Scientist: What is the target, and where does the binder sit on it?

Colleague: It is a MoaD/ThiS family protein from Alphaproteobacteria. The binder, an antibody Fv, is modelled against a largely hydrophobic patch of strands, bordered by helices and the loop near the target's C terminus.

Scientist: Here is the target sequence: MVEVTLWGSLAALAGGKSKVEIEAKDIRELFRKLAEQYPGLEPLIEKGIAVAIDGTIYRDTWSKELPQGAEIFLLPRLAGG

And here is the starting Fv: VH: QVQLQESGPGLVKPSETLSLTCTVSGFSVSSYHLHWVRQAPGKGLEWLGVILNKNLALYNTPFTSRLTISVDTSKNQFSLKLSSVTAADTAVYYCARYDGGVIDHWGQGTLVTVSS VL: EIVLTQSPDFQSVTPKEKVTITCRASLSIGKFLHWYQQKPDQSPKLLIKHASELMSGIPSRFSGSGSGTDFTLTINSLEAEDAATYYCQQNYGSEFTFGQGTKLEIK

The two are predicted to dock like this:
Amino acid sequence: MVEVTLWGSLAALAGGKSKVEIEAKDIRELFRKLAEQYPGLEPLIEKGIAVAIDGTIYRDTWSKELPQGAEIFLLPRLAGG
Amino acid sequence: QVQLQESGPGLVKPSETLSLTCTVSGFSVSSYHLHWVRQAPGKGLEWLGVILNKNLALYNTPFTSRLTISVDTSKNQFSLKLSSVTAADTAVYYCARYDGGVIDHWGQGTLVTVSS
Amino acid sequence: EIVLTQSPDFQSVTPKEKVTITCRASLSIGKFLHWYQQKPDQSPKLLIKHASELMSGIPSRFSGSGSGTDFTLTINSLEAEDAATYYCQQNYGSEFTFGQGTKLEIK
Repeated sequence: MVEVTLWGSLAALAGGKSKVEIEAKDIRELFRKLAEQYPGLEPLIEKGIAVAIDGTIYRDTWSKELPQGAEIFLLPRLAGG
Repeated sequence: QVQLQESGPGLVKPSETLSLTCTVSGFSVSSYHLHWVRQAPGKGLEWLGVILNKNLALYNTPFTSRLTISVDTSKNQFSLKLSSVTAADTAVYYCARYDGGVIDHWGQGTLVTVSS
Repeated sequence: EIVLTQSPDFQSVTPKEKVTITCRASLSIGKFLHWYQQKPDQSPKLLIKHASELMSGIPSRFSGSGSGTDFTLTINSLEAEDAATYYCQQNYGSEFTFGQGTKLEIK
């Protein structure tokens, strides 16, 4: 179980919640479950959402494992990078 | 009561590092996302960046190579370092708190002048 | 970068008149647009969040509207104390931006 913080506009696509708890072993499973629960996130996931795991930003590494209790941020790609 | 206060040298020489501290009261720096915003004299507001936790900060793109924002939870402070300054970095610097999806509280600001 | 363009840059206004300030975003930002007031030599103060939600303690003569790319701040009966510079700000993206500001002065 990890707590995921949705930065910027991503929160609106998760029913207005800036934080959600999801059980996922890696980024791929996290994105799959987020898209199932919040379908509005799927197009943004496909365009590329950056994932910060304990301060390290991953942009294209969906196999990256999510340590238990990790602090996860989802960052919209639209901000220049 | 929520308060933020900027402190640091008011004068910095070109090419040196501008260093500021924001001391907060009424809340813990570890519980909120904290921002730096600046305003050159007679100009508009410019967002510099945010510290999300001790390991993660986001920066305005032009500043990514020069700007570091950090937090010291033991002193209930967060700070800004801006390297290689020029006269264009002369501004009033504000620290600010982000809560509920908005910047809701601002420090009073401190003027930093970059002059030889 | 999401650019916010305000209009007008400056307006000299008469007390009790209705004042309208606009903010246009370079791409659709939903309602992730906020309005700040800054009086001379003071810190900015948040007036309106999420395009239209008036902050506690802000007079009801202030209102905001809009969604997407076009946003408006309205002061329905201007008072002398409303002379200030007004900024829109977006937090739609990872990096925040402000509009260039609109300065209101009293005639």

How do they fit together?

Colleague: All the structures and binding outcomes we discuss are computed predictions, not measurements. H: and L: mark the antibody's heavy and light chains, each numbered sequentially, and target residues have no prefix.

The target's W7 is surrounded by H:H33, H:V50, H:L52, H:L58, H:Y98 and L:F96. CDR-H2 also covers the strand residues around F73, while CDR-L3 hydrogen-bonds to W7, S9 and P76.

Scientist: What does H:L58D, in CDR-H2, do?

Colleague: This mutant is far less likely to bind than the start, by the model. The leucine rests against W7 and L75, and with aspartate no reliable complex emerges. Burying a charge against those hydrophobic side chains is probably too costly. The start remains the best design so far.

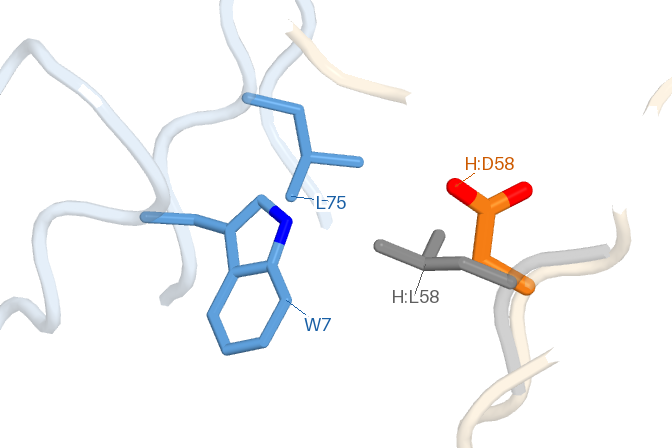
H:L58D is laid onto the earlier design's pose near target W7 and L75, with the old side chain gray, the new one orange and target residues blue. Each close-up shows one of several predicted models, with close polar atoms joined by dashes; only those that persist from model to model count as bonds in the text.

Scientist: And L:E95Y, in CDR-L3?

Colleague: The model makes it more likely to bind. The glutamate has no stable target contact, whereas tyrosine lies against L78 and A79, presumably giving that nonpolar loop a surface to rest on. Elsewhere, H:H35 joins the residues around W7, and a backbone-to-backbone hydrogen bond with S9 shifts from L:Y92 to L:N91. This becomes the best design so far.

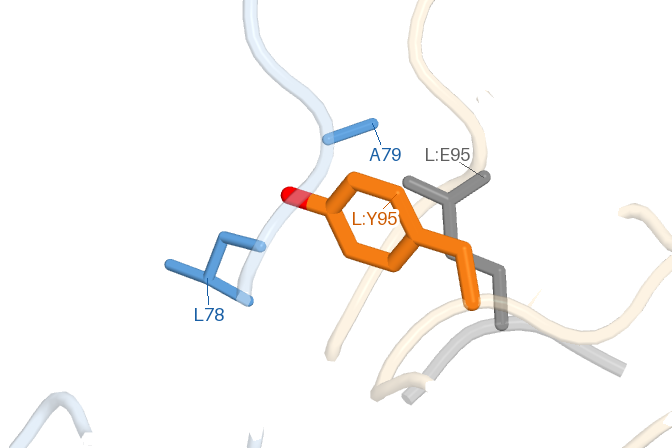
L:E95Y is shown with target L78 and A79.

Scientist: What about adding H:N53H, in CDR-H2?

Colleague: It is about as likely to bind, by the model. Asparagine hydrogen-bonds to E71 and touches F73. Histidine leans on both without the hydrogen bond, so the new packing may offset the loss. The asparagine stays.

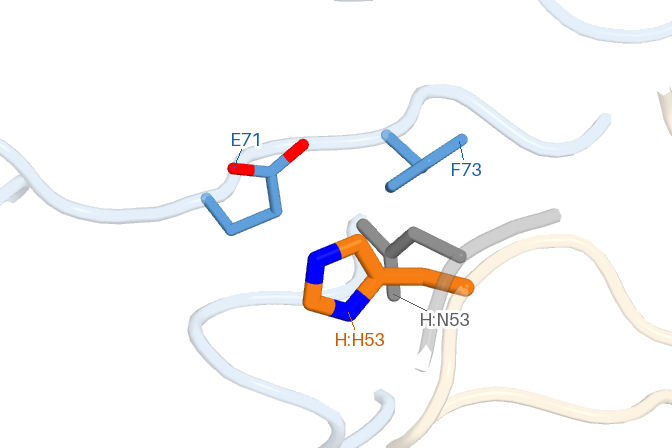
H:N53H is shown with target E71 and F73.

Scientist: How does L:F96M, in CDR-L3, fare?

Colleague: Binding is predicted to be less likely. Phenylalanine sits against W7, but methionine finds no lasting contact, and L:Y95 also loses A79. A rigid ring seems to support the tryptophan better than a flexible chain, and the phenylalanine is kept.

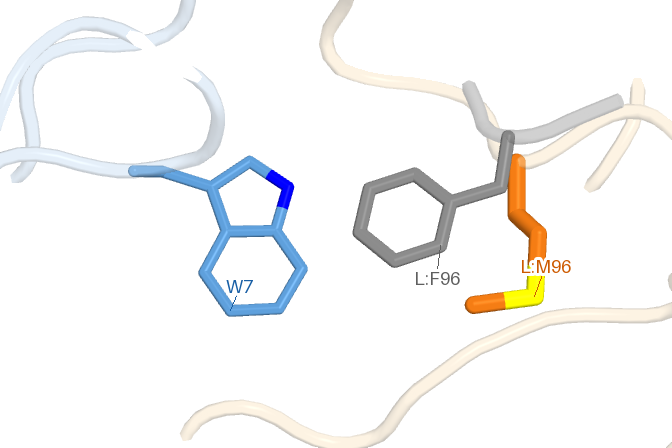
L:F96M is shown beside target W7.

Scientist: What happens with H:L58F?

Colleague: By the model, this mutant is far less likely to bind than the best design so far. Leucine's fit against W7 and L75 gives way to a complex that cannot be placed with confidence. Phenylalanine is hydrophobic too, so size or shape probably matters here. Leucine stays.

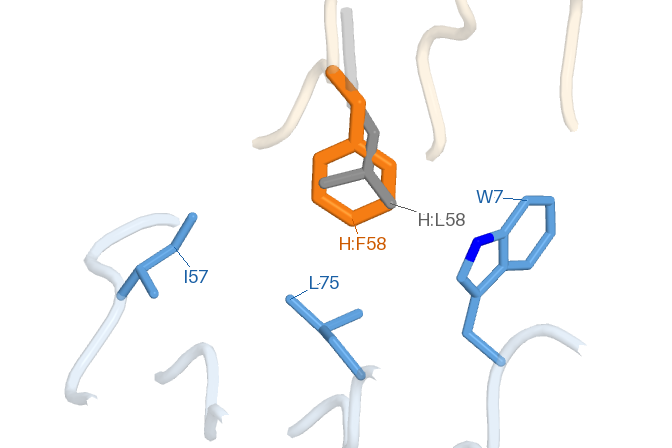
H:L58F is shown with target W7, I57 and L75.

Scientist: And H:Y98M, in CDR-H3?

Colleague: That makes binding far less likely in the prediction, so it is dropped. Tyrosine flanks W7, while the methionine mutant has no dependable binding arrangement to inspect. My inference is that the broad aromatic ring forms an important wall around the tryptophan.

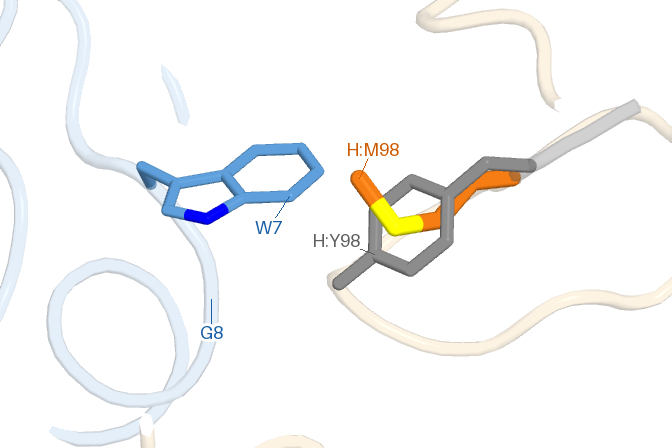
H:Y98M is shown near target W7 and G8.

Scientist: What does H:N53S give?

Colleague: A mutant that is far more likely to bind, by the model. Serine hydrogen-bonds to E71 and touches F73 just as asparagine does, so the contacts do not explain the gain. Perhaps the smaller side chain makes that bond with less strain. The best design so far now carries L:E95Y + H:N53S.

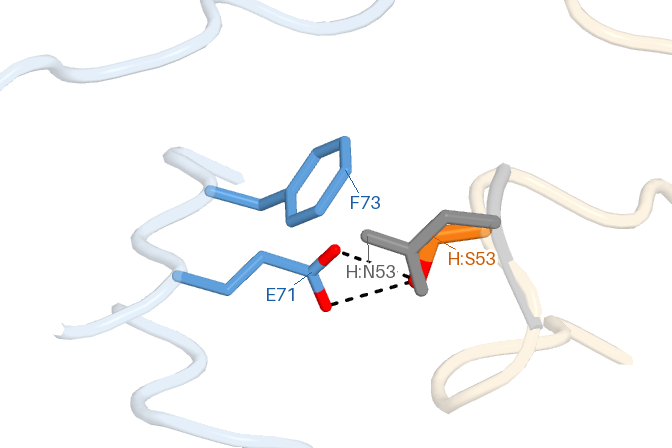
H:N53S is shown with target E71 and F73.

Scientist: How about L:S94I, in CDR-L3?

Colleague: The model finds it far less likely to bind. Serine hydrogen-bonds to the backbone of P76 through both its hydroxyl and its own backbone, and touches P76 and L78. Isoleucine keeps a backbone hydrogen bond to W7 and presses on W7, L75 and P76, but loses both bonds to P76. The S9 backbone pairing also moves from L:N91 to L:Y92. Hydrophobic contact apparently cannot replace serine's close polar fit, and serine stays.

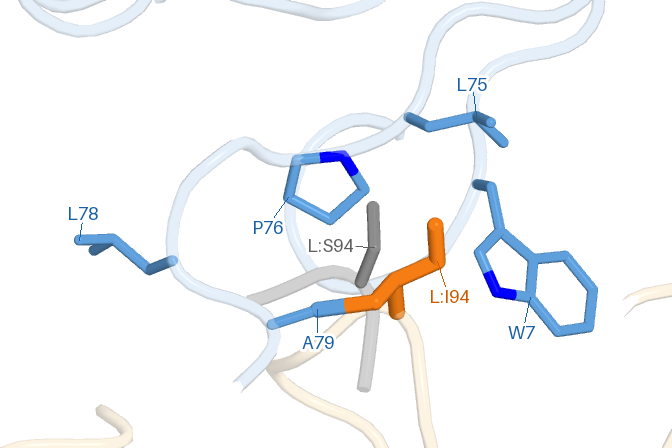
L:S94I is shown with target W7, L75, P76, L78 and A79.

Scientist: And L:S94N?

Colleague: It too is far less likely to bind, by the model, and is set aside. Asparagine retains the bond to W7 and a side-chain bond to P76, but loses the backbone pairing with P76 and touches L75 instead of L78. L:Y92 takes over the S9 pairing from L:N91 and the L78 contact from L:Y95. Both replacements suggest that only a small residue lets the backbones meet at P76.

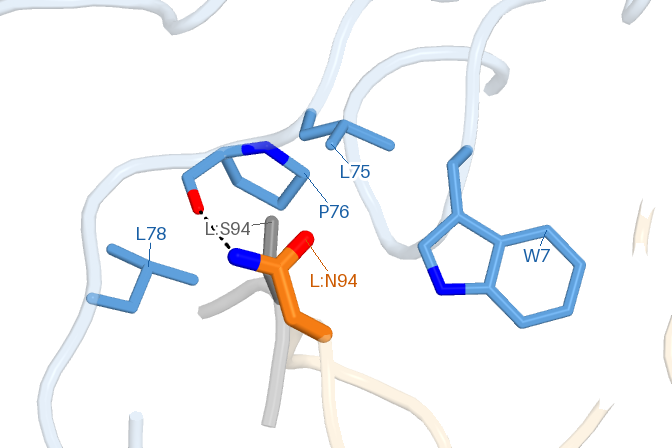
L:S94N is shown with target W7, L75, P76 and L78.

Scientist: What about its neighbour, L:G93L?

Colleague: Binding becomes more likely, according to the model. Glycine only grazes P76 and R77, whereas leucine settles against both, and L:Y92 regains its backbone pairing with S9. The added side chain plausibly covers the proline ring and the nonpolar stretch of the arginine. L:G93L joins the best design so far.

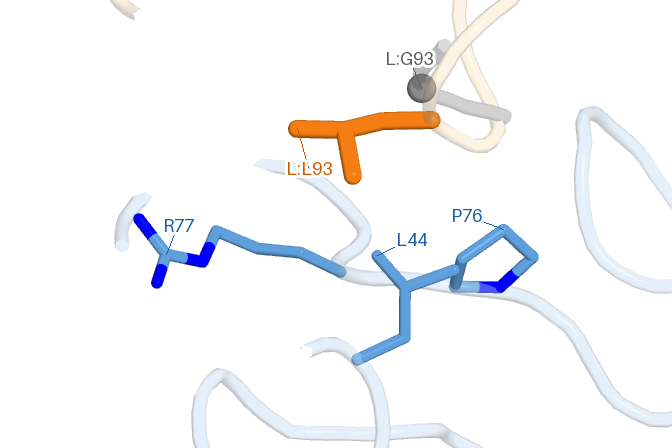
L:G93L is shown with target L44, P76 and R77.

Scientist: And if that position changes again, with L:L93N?

Colleague: The prediction is that it is less likely to bind. Asparagine keeps R77 but loses P76, and in CDR-L1, L:F32 loses L13, although L:Y92 gains a hydrogen bond to K47. The two side chains are similar in size, so leucine's nonpolar character probably suits the proline better. Leucine is retained.

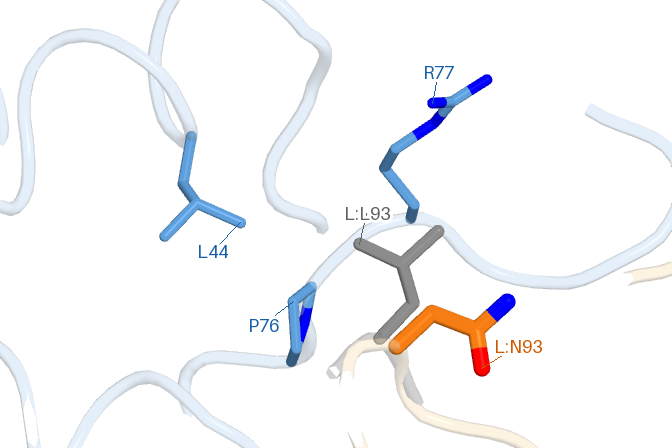
L:L93N is shown beside target L44, P76 and R77.

Scientist: What does L:Y92A do in the same loop?

Colleague: It leaves the antibody far less likely to bind, by the model. Tyrosine reaches the helical residue L44 while its backbone bonds to S9. Alanine keeps a hydrogen bond to S9 but loses L44 and the backbone-to-backbone pairing. L:N91 also loses its S9 bond, and L:L93 loses P76. The ring may brace the whole loop, and it stays.

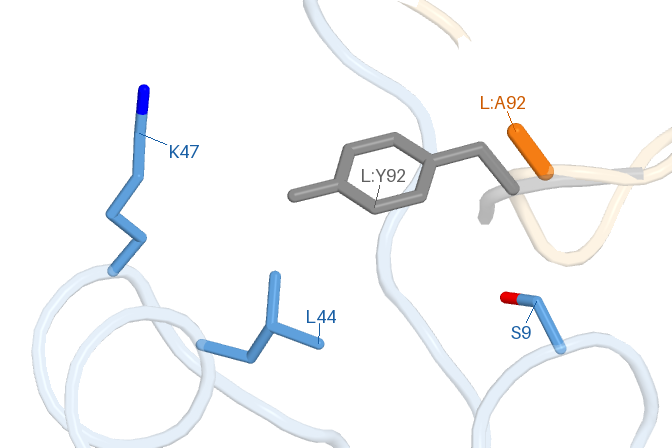
L:Y92A is shown with target S9, L44 and K47.

Scientist: How does H:L58F fare now that H:N53S + L:G93L are present?

Colleague: It is less likely to bind than the best design so far, by the model. This time a complex forms, with phenylalanine touching L78 as well as leucine's partners, W7 and L75. L:S94 gains a backbone bond with R77 but loses its bond to W7, and both L:N91 and L:Y92 lose their backbone pairing with S9. The larger ring seems to displace CDR-L3. Leucine stays.

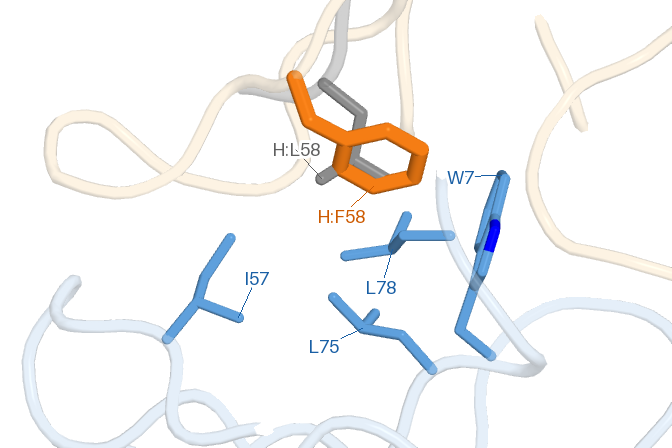
H:L58F is shown with target W7, I57, L75 and L78.

Scientist: And H:S53W?

Colleague: The model rates binding far less likely. Tryptophan lies against E71 and F73 without serine's hydrogen bond. H:L52 loses F73, and both backbone pairings with S9 disappear. Since histidine gives up the E71 bond at little predicted cost relative to asparagine, bulk is probably part of the problem. Serine is kept.

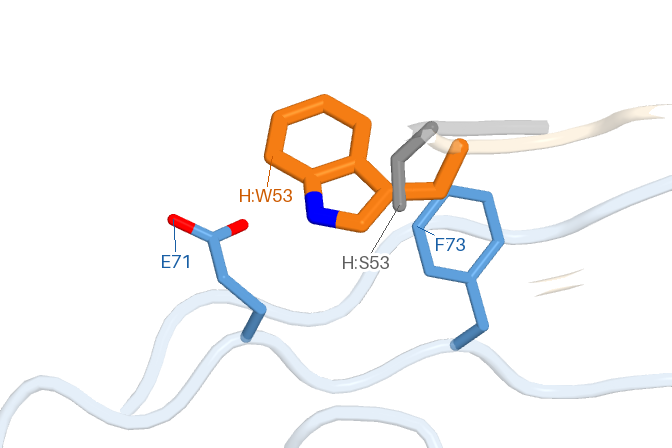
H:S53W is shown with target E71 and F73.

Scientist: What about H:L56S, also in CDR-H2?

Colleague: This mutant is far less likely to bind, by the model, and is not carried forward. Leucine spans A52, I57 and F73 on the target's strands, while serine yields no trustworthy complex. It is probably too short and polar to cover that patch.

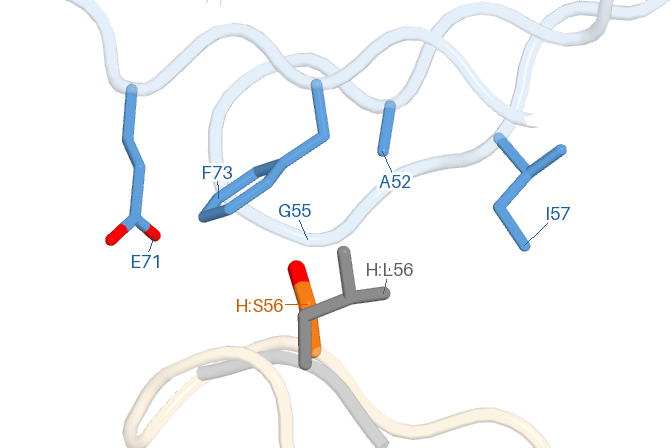
H:L56S is shown with target A52, G55, I57, E71 and F73.

Scientist: Which design is best overall?

Colleague: The one carrying H:N53S + L:G93L + L:E95Y. By the model it is far more likely to bind than the start, and its interface is predicted with confidence.

Its sequence is: VH: QVQLQESGPGLVKPSETLSLTCTVSGFSVSSYHLHWVRQAPGKGLEWLGVILSKNLALYNTPFTSRLTISVDTSKNQFSLKLSSVTAADTAVYYCARYDGGVIDHWGQGTLVTVSS VL: EIVLTQSPDFQSVTPKEKVTITCRASLSIGKFLHWYQQKPDQSPKLLIKHASELMSGIPSRFSGSGSGTDFTLTINSLEAEDAATYYCQQNYLSYFTFGQGTKLEIK

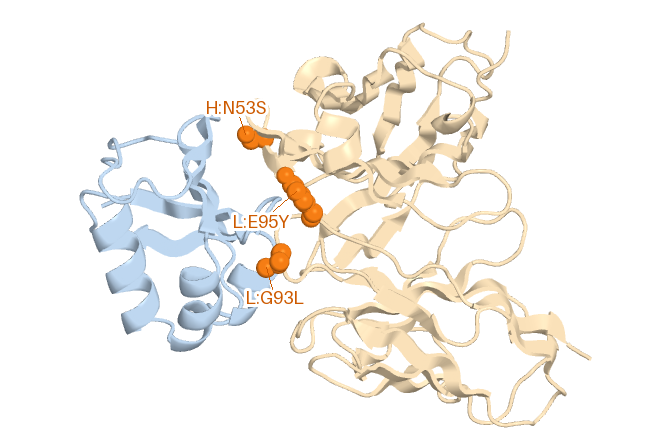
The whole final complex shows the target in pale blue and the binder in pale orange, with side chains that differ from the start as orange spheres.

Scientist: So what does this target want from a binder?

Colleague: The predictions favor a hydrophobic enclosure for W7, with aromatic rings at H:Y98 and L:F96 and leucine at H:L58. Next to it, they favor H:L56 over the nonpolar strand patch and a small hydrogen-bonding residue, H:S53, facing E71.

In CDR-L3, they favor small, polar L:S94 against the backbone of P76, flanked by larger packing residues: L:Y92 on L44, L:L93 on P76 and R77, and L:Y95 on L78. That loop's backbone should also stay within bonding reach of S9.

They argue against charge or extra bulk at H:L58, a very large residue at H:S53, bigger side chains at L:S94, polar replacements for H:L56 or L:L93, and removing the rings of H:Y98, L:Y92 or L:F96.